# Antibody Fv variants against the ATP synthase F1 epsilon subunit

Target, the ATP synthase F1 epsilon subunit from the Patescibacteria group: MQINIVKVHGILWSGEADSVTVPAVEGELTVLPHHVPLVTALNHGRLVVKKDSKEIFTHDVDGGVLEVTEKSVTMLL

Starting Fv, numbered sequentially along each chain: VH: QVQLVQSGAEVRKPGASVKVSCKASGDNFGRYAISWVRQAPGQGLEWMGGIFSLFGLINYAQAFQGRVTITANESTSTAYMELSSLRSEDTAIYYCARDQEGDLPFFYWGAGTLVTVSS VL: DIQMTQSPSTLSASIGDRVTITCRASEGISDDLAWYQQKPGKAPKLLIYKASTLQSGAPSRFSGSGSGTDFTLTISSLQPDDFATYYCQQYKSDALTFGGGTKLEIK

Predicted starting complex, target first:
């Protein structure tokens, strides 16, 4: 699945991945391929992107928004 | 390798508007944020705002909110900055600048566009 | 907005001198700080990002240090090409801000 992690002034990280785990405001959320569409706020915590059972990107999040669509997973931090 | 080509110098009267263009070379125009930074004669740098068109993000500096409009045309790889209600203190060089992926600051800069506001 | 205070505003130095320029943020910005060099009539040029990472092609005599609120740009041995104005800039917040600049002049 396509992951986009962005700030208003540029892309922080973008690529293909098997999962992304985020600190959603209601609790930790792991998004897998074909997840139903959703929009949720992000809390303070750790963002983890995995591919082939490896953490390929991690980032400390201070808030933001997660958007899951049929085509991609986008986080505005 | 990336070049930002800006439109030519402009002269305006107080109260008018000015629109400056910034054409980016290379691929994937919308994947990069384009910002506008101005510099009055003998003064420092002042960020005005930016556009990140792939994600539909536009952000303005508070000092310019309501007077600046930033747009882009992806088919021509061109960003625009329009400043309205011009005053003599808006006389400055207006730069466009582009990020690089990976949370990098202004990596590429245009050569600047001089805007002169005189009565 | 995060205010960036740069000092000194003007610095006179001789070729071969070690030069230090400081930048202070009004609140913590981690290491999200850049340094730019600008020569008269030219656009600014990225010199250092992430507080301490030297941009490709920048001379090795330039170094940056600091995190949080206090940052330093150092030129280990001043060369003729280094006489310019230097700006710090934070990119931690969505509202990007620059320091006031330091004009480095020949003594």
């Amino acid at each position: 699945m396509q992951i986009n992690i962005v700030k208003v002034h540029g892309i922080l990280w973008s690529g293909e991945a098997d999962s992304v785990t985020v600190p959603a405001v209601e609790g930790e959320l792991t998004v897998l391929p074909h997840h139903v569409p959703l929009v949720t706020a992000l809390n303070h915590g750790r963002l983890v992107v995995k591919k082939d059972s490896k953490e390929i990107f991690t980032h400390d999040v201070d808030g933001g928004v997660l958007e899951v669509t049929e085509k991609s997973v986008t986080m505005l931090l | 390798q990336v070049q930002l080509v800006q439109s030519g110098a402009e002269v305006r009267k107080p109260g008018a508007s000015v629109k400056v263009s910034c054409k980016a070379s290379g691929d994937n125009f919308g994947r990069y944020a384009i910002s506008w930074v101005r510099q009055a004669p003998g003064q420092g740098l002042e960020w005005m705002g930016g556009i990140f068109s792939l994600f539909g993000l536009i952000n303005y500096a508070q000092a310019f909110q309501g007077r600046v409009t930033i747009t882009a045309n992806e088919s021509t790889s061109t960003a625009y900055m329009e400043l309205s209600s011009l005053r003599s203190e808006d006389t400055a060089i207006y730069y466009c600048a582009r990020d690089q992926e990976g949370d990098l600051p202004f990596f590429y800069w245009g050569a600047g566009t001089l805007v002169t506001v005189s009565s | 907005d995060i205010q960036m205070t740069q000092s000194p505003s003007t610095l006179s130095a001789s070729i071969g001198d070690r030069v230090t320029i400081t930048c202070r943020a009004s609140e913590g910005i981690s290491d999200d700080l850049a340094w730019y060099q600008q020569k008269p009539g030219k656009a600014p040029k990225l010199l250092i990002y992430k507080a301490s990472t030297l941009q490709s092609g920048a001379p090795s005599r330039f170094s940056g240090s600091g995190s949080g609120t206090d940052f330093t740009l150092t030129i280990s041995s001043l060369q003729p090409d280094d006489f310019a104005t230097y700006y710090c800039q934070q990119y931690k917040s969505d509202a990007l801000t620059f320091g006031g600049g330091t004009k480095l002049e020949i003594k």

All structures and binding changes here are computed predictions, unconfirmed by measurement.

## Variant 1

Q: In the model, does heavy-chain A33Y+N59W tighten or loosen the complex?

A: It loosens it greatly. Heavy-chain A33 rests against target H9 and N59 grazes target V8, but the variant cannot be placed reliably. Two large rings may overcrowd this loop.

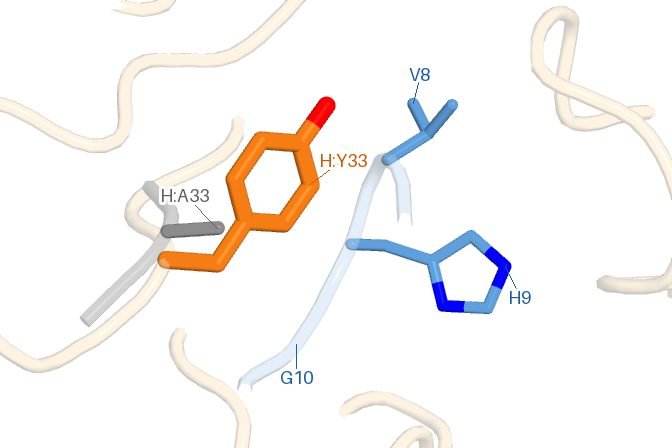
Heavy-chain A33Y near target V8, H9 and G10, with the old side chain gray, the new orange and target residues blue. Throughout, dashed lines are the polar contacts of just the one model drawn; the description keeps to bonds found in a majority of the models.

## Variant 2

Q: Is heavy-chain R31Q+F55M predicted to improve or worsen binding?

A: Worsen it sharply, leaving no dependable pose. Heavy-chain R31 lies against target I11, and F55 covers target N4, V6 and I11. Flexible methionine may cover that strand surface less well than a ring.

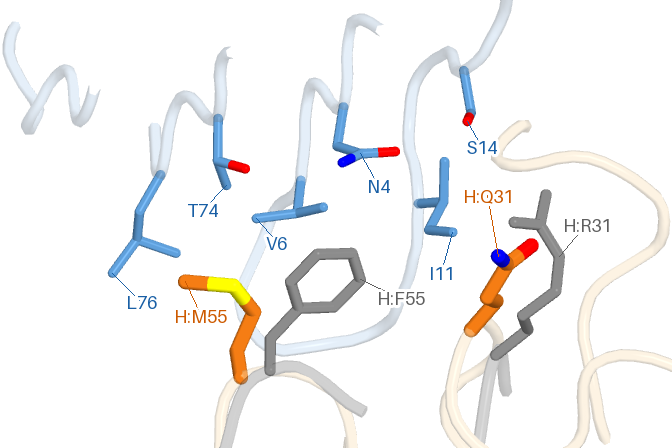
Heavy-chain R31Q+F55M near target N4, V6 and I11.

## Variant 3

Q: What happens to predicted binding with heavy-chain S35R+D103N?

A: It improves, and this becomes the incumbent. Heavy-chain R35 just reaches target H9, where serine had no steady contact. N103 gives up aspartate's salt bridge to target K7 and its packing on L12, while heavy-chain F55 leaves target I11. These contacts do not explain the gain.

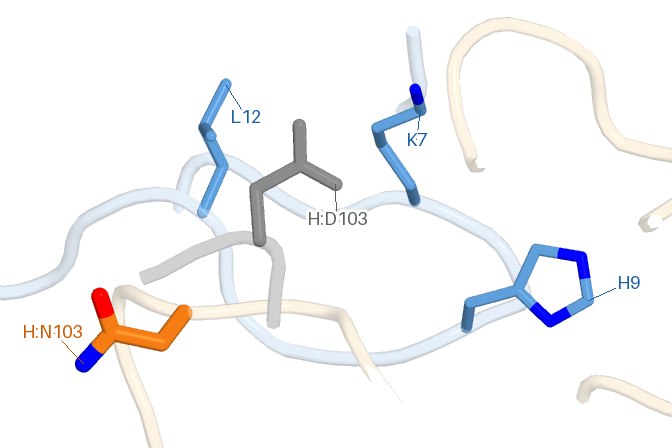
Heavy-chain D103N near target K7, H9 and L12.

## Variant 4

Q: Does heavy-chain N59S + light-chain L96R tighten or loosen the modelled complex?

A: It loosens it severely, and the binding position becomes uncertain. In the incumbent, heavy-chain N59 meets target V8 and light-chain L96 meets target H9. Serine may fall short, or a second arginine near H9 may bring too much charge.

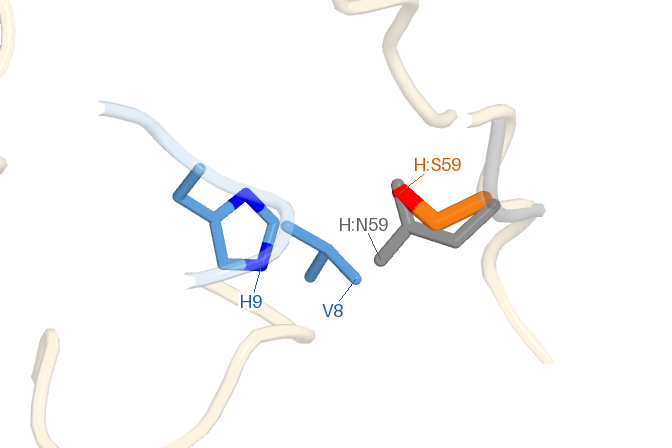
Heavy-chain N59S, overlaid on the incumbent's pose, near target V8 and H9.

## Variant 5

Q: Should heavy-chain G102A + light-chain L96I improve or worsen computed binding?

A: Worsen it greatly, with no trustworthy pose. Heavy-chain G102 makes a backbone-to-backbone hydrogen bond with target I11, and even a methyl group might disturb that close approach. Light-chain L96, against target H9, changes too, so the cause is unresolved.

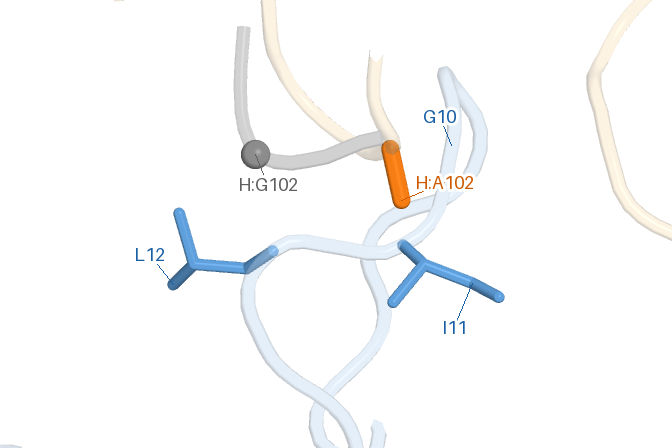
Heavy-chain G102A, overlaid on the incumbent's pose, near target G10, I11 and L12.

## Variant 6

Q: What does heavy-chain F55Y+L57D do to predicted binding?

A: Binding gets much weaker, and no arrangement is convincing. Heavy-chain F55 covers target N4, V6 and T74, while L57 sits on target V8 and L76. A hydroxyl and a carboxylate are probably costly to bury on this largely nonpolar patch.

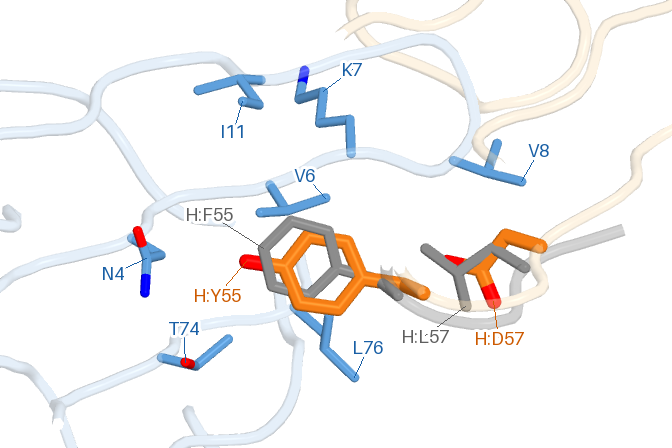
Heavy-chain F55Y+L57D near target N4, V6, V8, T74 and L76.

## Variant 7

Q: In the model, does heavy-chain F55Y + light-chain S93R tighten or loosen the complex?

A: It loosens it drastically, again without a reliable pose. Light-chain S93 only brushes target H9, and arginine may not fit there. Alternatively, the added hydroxyl at heavy-chain 55 may be unwelcome beside target V6.

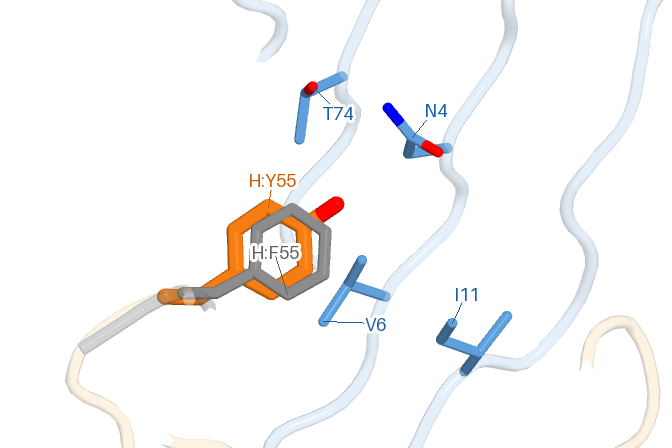
Heavy-chain F55Y near target N4, V6, I11 and T74.

## Variant 8

Q: Is heavy-chain F55Y + light-chain K92G expected to improve or worsen binding?

A: Worsen it greatly, leaving the pose unresolved. Light-chain K92 has a backbone hydrogen bond to target K7 and a salt bridge to target D62, which glycine cannot form. F55Y has now fared badly with three different partners, making it suspect, though it is never tested alone.

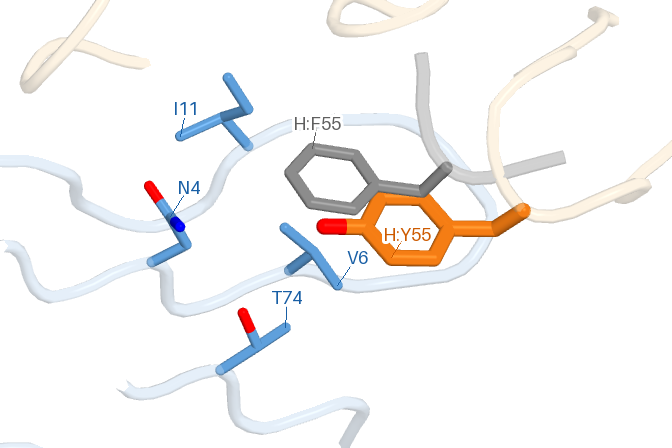
Heavy-chain F55Y beside target N4, V6, I11 and T74.

## Variant 9

Q: What happens to modelled binding with heavy-chain F52V + light-chain L96I?

A: It gets weaker. Heavy-chain F52 spans target V6, V8, G10 and I11, whereas valine, perhaps too short, only skims V8, H9 and G10. Light-chain I96 still meets target H9.

Other heavy-chain contacts shift. R31 gains a hydrogen bond to target S14, F55 regains I11, and L57 trades L76 for V6, while A33 loses target H9 and E101 loses I11.

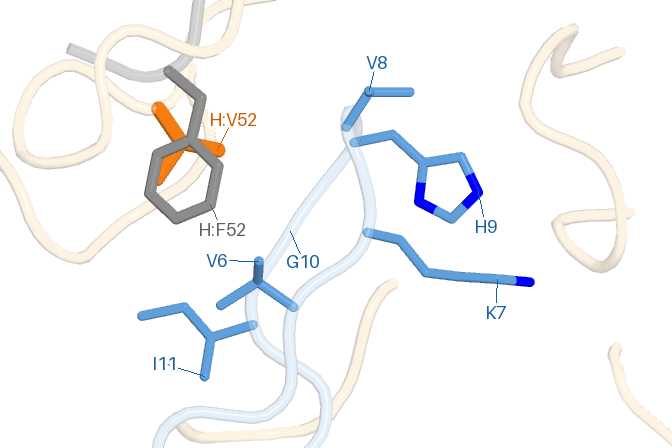
Heavy-chain F52V near target V6, V8, H9, G10 and I11.

## Variant 10

Q: Does heavy-chain Y32H+E101Y tighten or loosen the computed complex?

A: It tightens it, giving a new incumbent. Heavy-chain E101 lay against target I11 alone. Tyrosine adds packing on target W13 and a hydrogen bond to the S14 backbone, plausibly because it offers both a ring and a hydroxyl. Heavy-chain R35 also gains a hydrogen bond to target H9. Position 32 makes no steady contact either way, but could act indirectly.

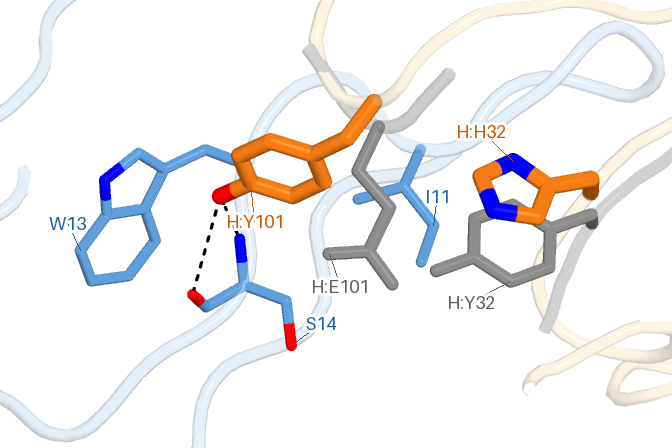
Heavy-chain Y32H+E101Y with target I11, W13 and S14.

## Variant 11

Q: Does the prediction have heavy-chain R35S+L104Y improving or worsening binding?

A: Worsening it sharply, with no credible pose. Serine removes the arginine that packs against and hydrogen-bonds to target H9. Heavy-chain L104 nestles among target K7, H9, G10 and L12, where tyrosine may be too large.

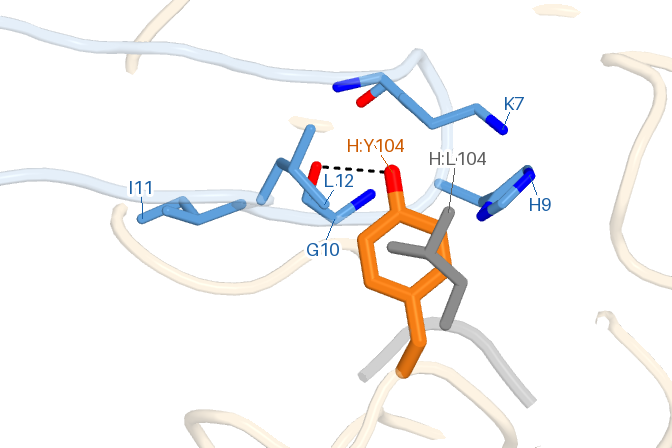
Heavy-chain L104Y near target K7, H9, G10 and L12.

## Variant 12

Q: What happens to predicted binding with heavy-chain N103V + light-chain Y91M?

A: It gets far weaker, and the Fv's placement is uncertain. Heavy-chain N103 only grazes target I11, and light-chain Y91 target K7. Such faint contacts do not explain the loss, so these residues may help shape the binding loops.

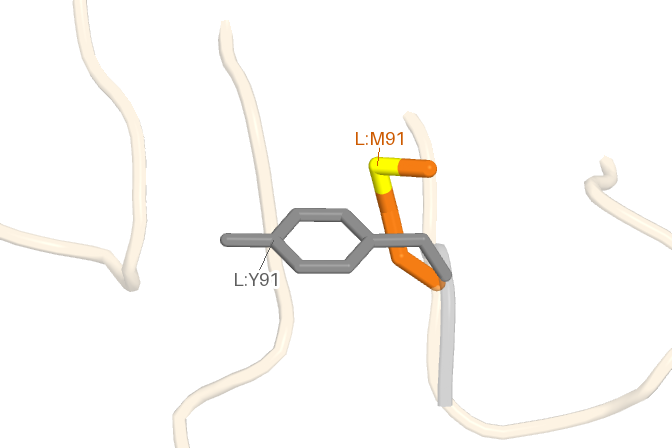
Light-chain Y91M, overlaid on the incumbent's pose, with no target residue close enough to draw.

## Variant 13

Q: In the model, does heavy-chain F52T+D99L tighten or loosen the complex?

A: It loosens it greatly, leaving no dependable pose. Threonine is short and polar for the surface heavy-chain F52 covers at target V6, V8, G10 and I11. Heavy-chain D99 lightly touches target H9, G10 and I11, and leucine may remove useful polarity there.

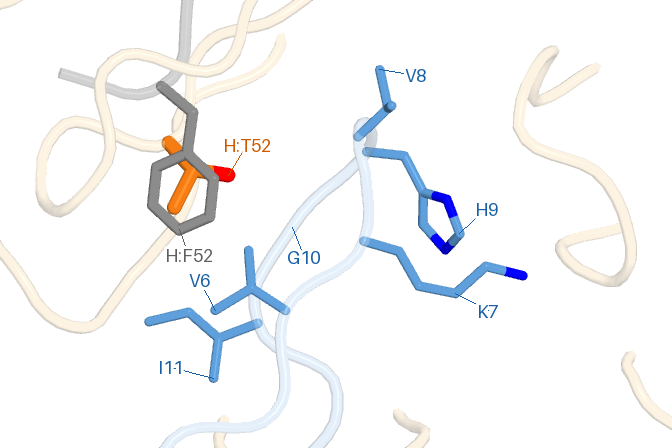
Heavy-chain F52T near target V6, V8, G10 and I11.

## Variant 14

Q: Is heavy-chain F52L+D99N predicted to improve or worsen binding?

A: Improve it, so both substitutions join the incumbent. Heavy-chain L52 packs only against target G10, and N99 keeps aspartate's faint contacts without its charge. Meanwhile heavy-chain F55 regains target I11, and light-chain D94 forms a salt bridge with target K7. The benefit may come from this resettling, but neither substitution can be credited alone.

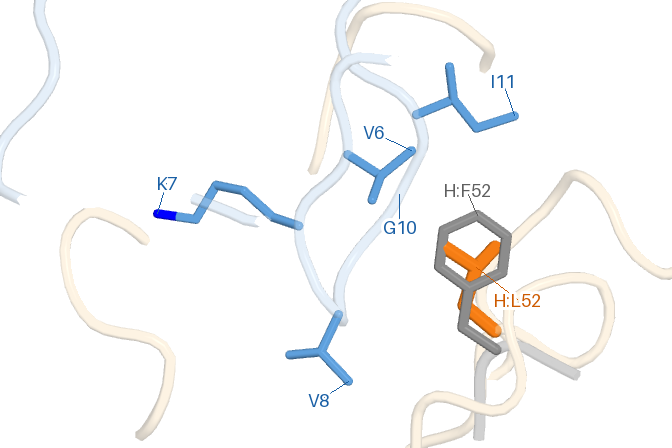
Heavy-chain F52L near target V6, V8, G10 and I11.

## Variant 15

Q: What does heavy-chain F29L+Y101E do to computed binding?

A: Binding gets weaker. Heavy-chain E101 loses tyrosine's hold on target I11, W13 and S14, and the bridge from light-chain D94 to target K7 disappears. Heavy-chain 29 has no steady contact before or after. Together with variant 10, this suggests that tyrosine suits position 101, although both comparisons include a second substitution.

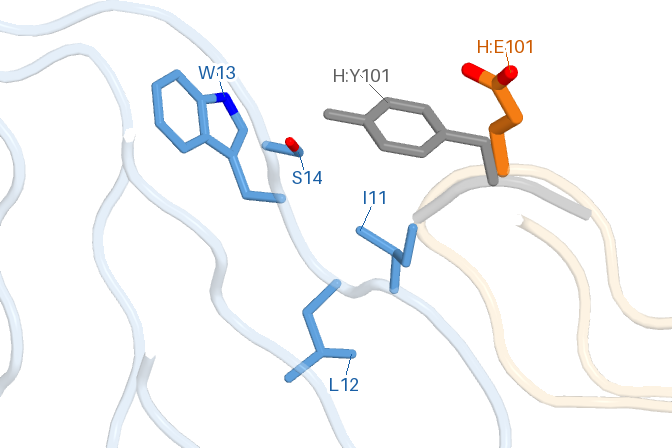
Heavy-chain Y101E near target I11, W13 and S14.

## Variant 16

Q: Does heavy-chain F55V + light-chain D94L tighten or loosen the modelled complex?

A: It loosens it severely, and no pose is convincing. Light-chain D94 forms a salt bridge with target K7, rests on V8 and hydrogen-bonds through its backbone to H9. Leucine cannot keep the bridge, and valine probably cannot match heavy-chain F55's reach over target N4, V6 and I11.

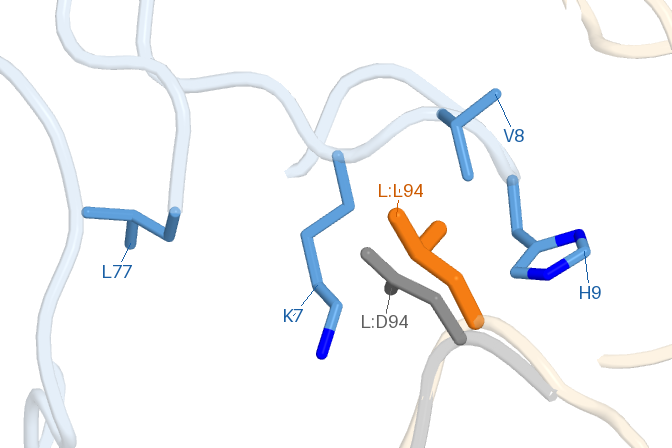
Light-chain D94L, overlaid on the incumbent's pose, near target K7, V8 and H9.

## Variant 17

Q: Is heavy-chain Y101W + light-chain L96R expected to improve or worsen binding?

A: Worsen it greatly, with no reliable placement. Tryptophan is bulkier than heavy-chain Y101 and lacks its hydroxyl for the target S14 backbone. L96R also appears in variant 4, which hints that charge is unwelcome where light-chain L96 meets target H9.

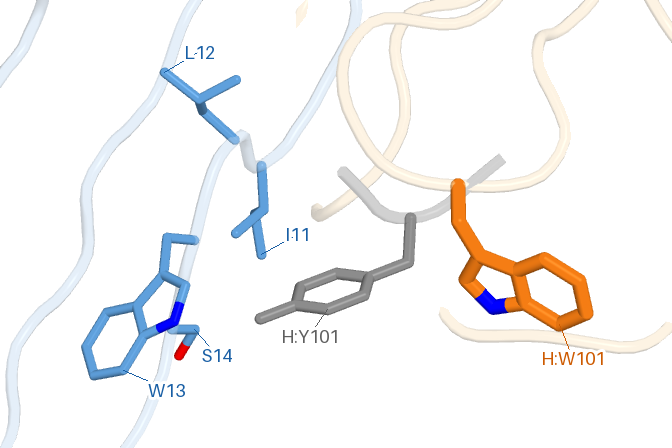
Heavy-chain Y101W near target I11, W13 and S14.

## The resulting design

The best design is variant 14, carrying heavy-chain Y32H+S35R+F52L+D99N+E101Y+D103N. It is predicted to bind far better than the start, with a confidently modelled interface.

Its sequence: VH: QVQLVQSGAEVRKPGASVKVSCKASGDNFGRHAIRWVRQAPGQGLEWMGGILSLFGLINYAQAFQGRVTITANESTSTAYMELSSLRSEDTAIYYCARNQYGNLPFFYWGAGTLVTVSS VL: DIQMTQSPSTLSASIGDRVTITCRASEGISDDLAWYQQKPGKAPKLLIYKASTLQSGAPSRFSGSGSGTDFTLTISSLQPDDFATYYCQQYKSDALTFGGGTKLEIK

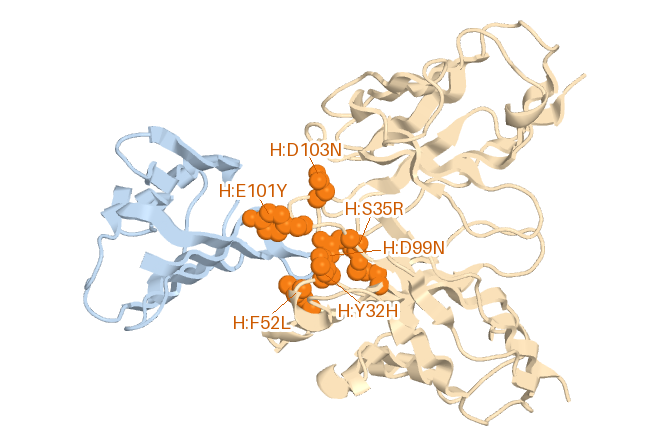
The whole final complex, with the target pale blue, the binder pale orange and side chains that differ from the start as orange spheres.

## What this target wants

The predictions favor a binder that surrounds the target's V8–H9 loop and follows the flanking strands. Around target H9, they favor small heavy-chain A33, hydrogen-bonding R35, framework W47 and leucines at heavy-chain 104 and light-chain 96. Nonpolar heavy-chain L52, F55 and L57 cover target G10, V6, I11, V8 and L76.

Along target I11 to S14, the favored heavy-chain residues are G102 for backbone pairing, Y101 for its ring and hydroxyl, and R31 for packing and a hydrogen bond. Complementary charges sit on the light chain, with D94 facing target K7 and K92 facing target D62. Heavy-chain 99 and 103 carry neutral, polar asparagines.

Because every variant pairs two substitutions, the warnings are tentative. The predictions disfavor replacing heavy-chain F55 or G102, short branched residues at heavy-chain 52, charge at heavy-chain 57 or light-chain 96, extra bulk around target H9, and removing either light-chain salt bridge.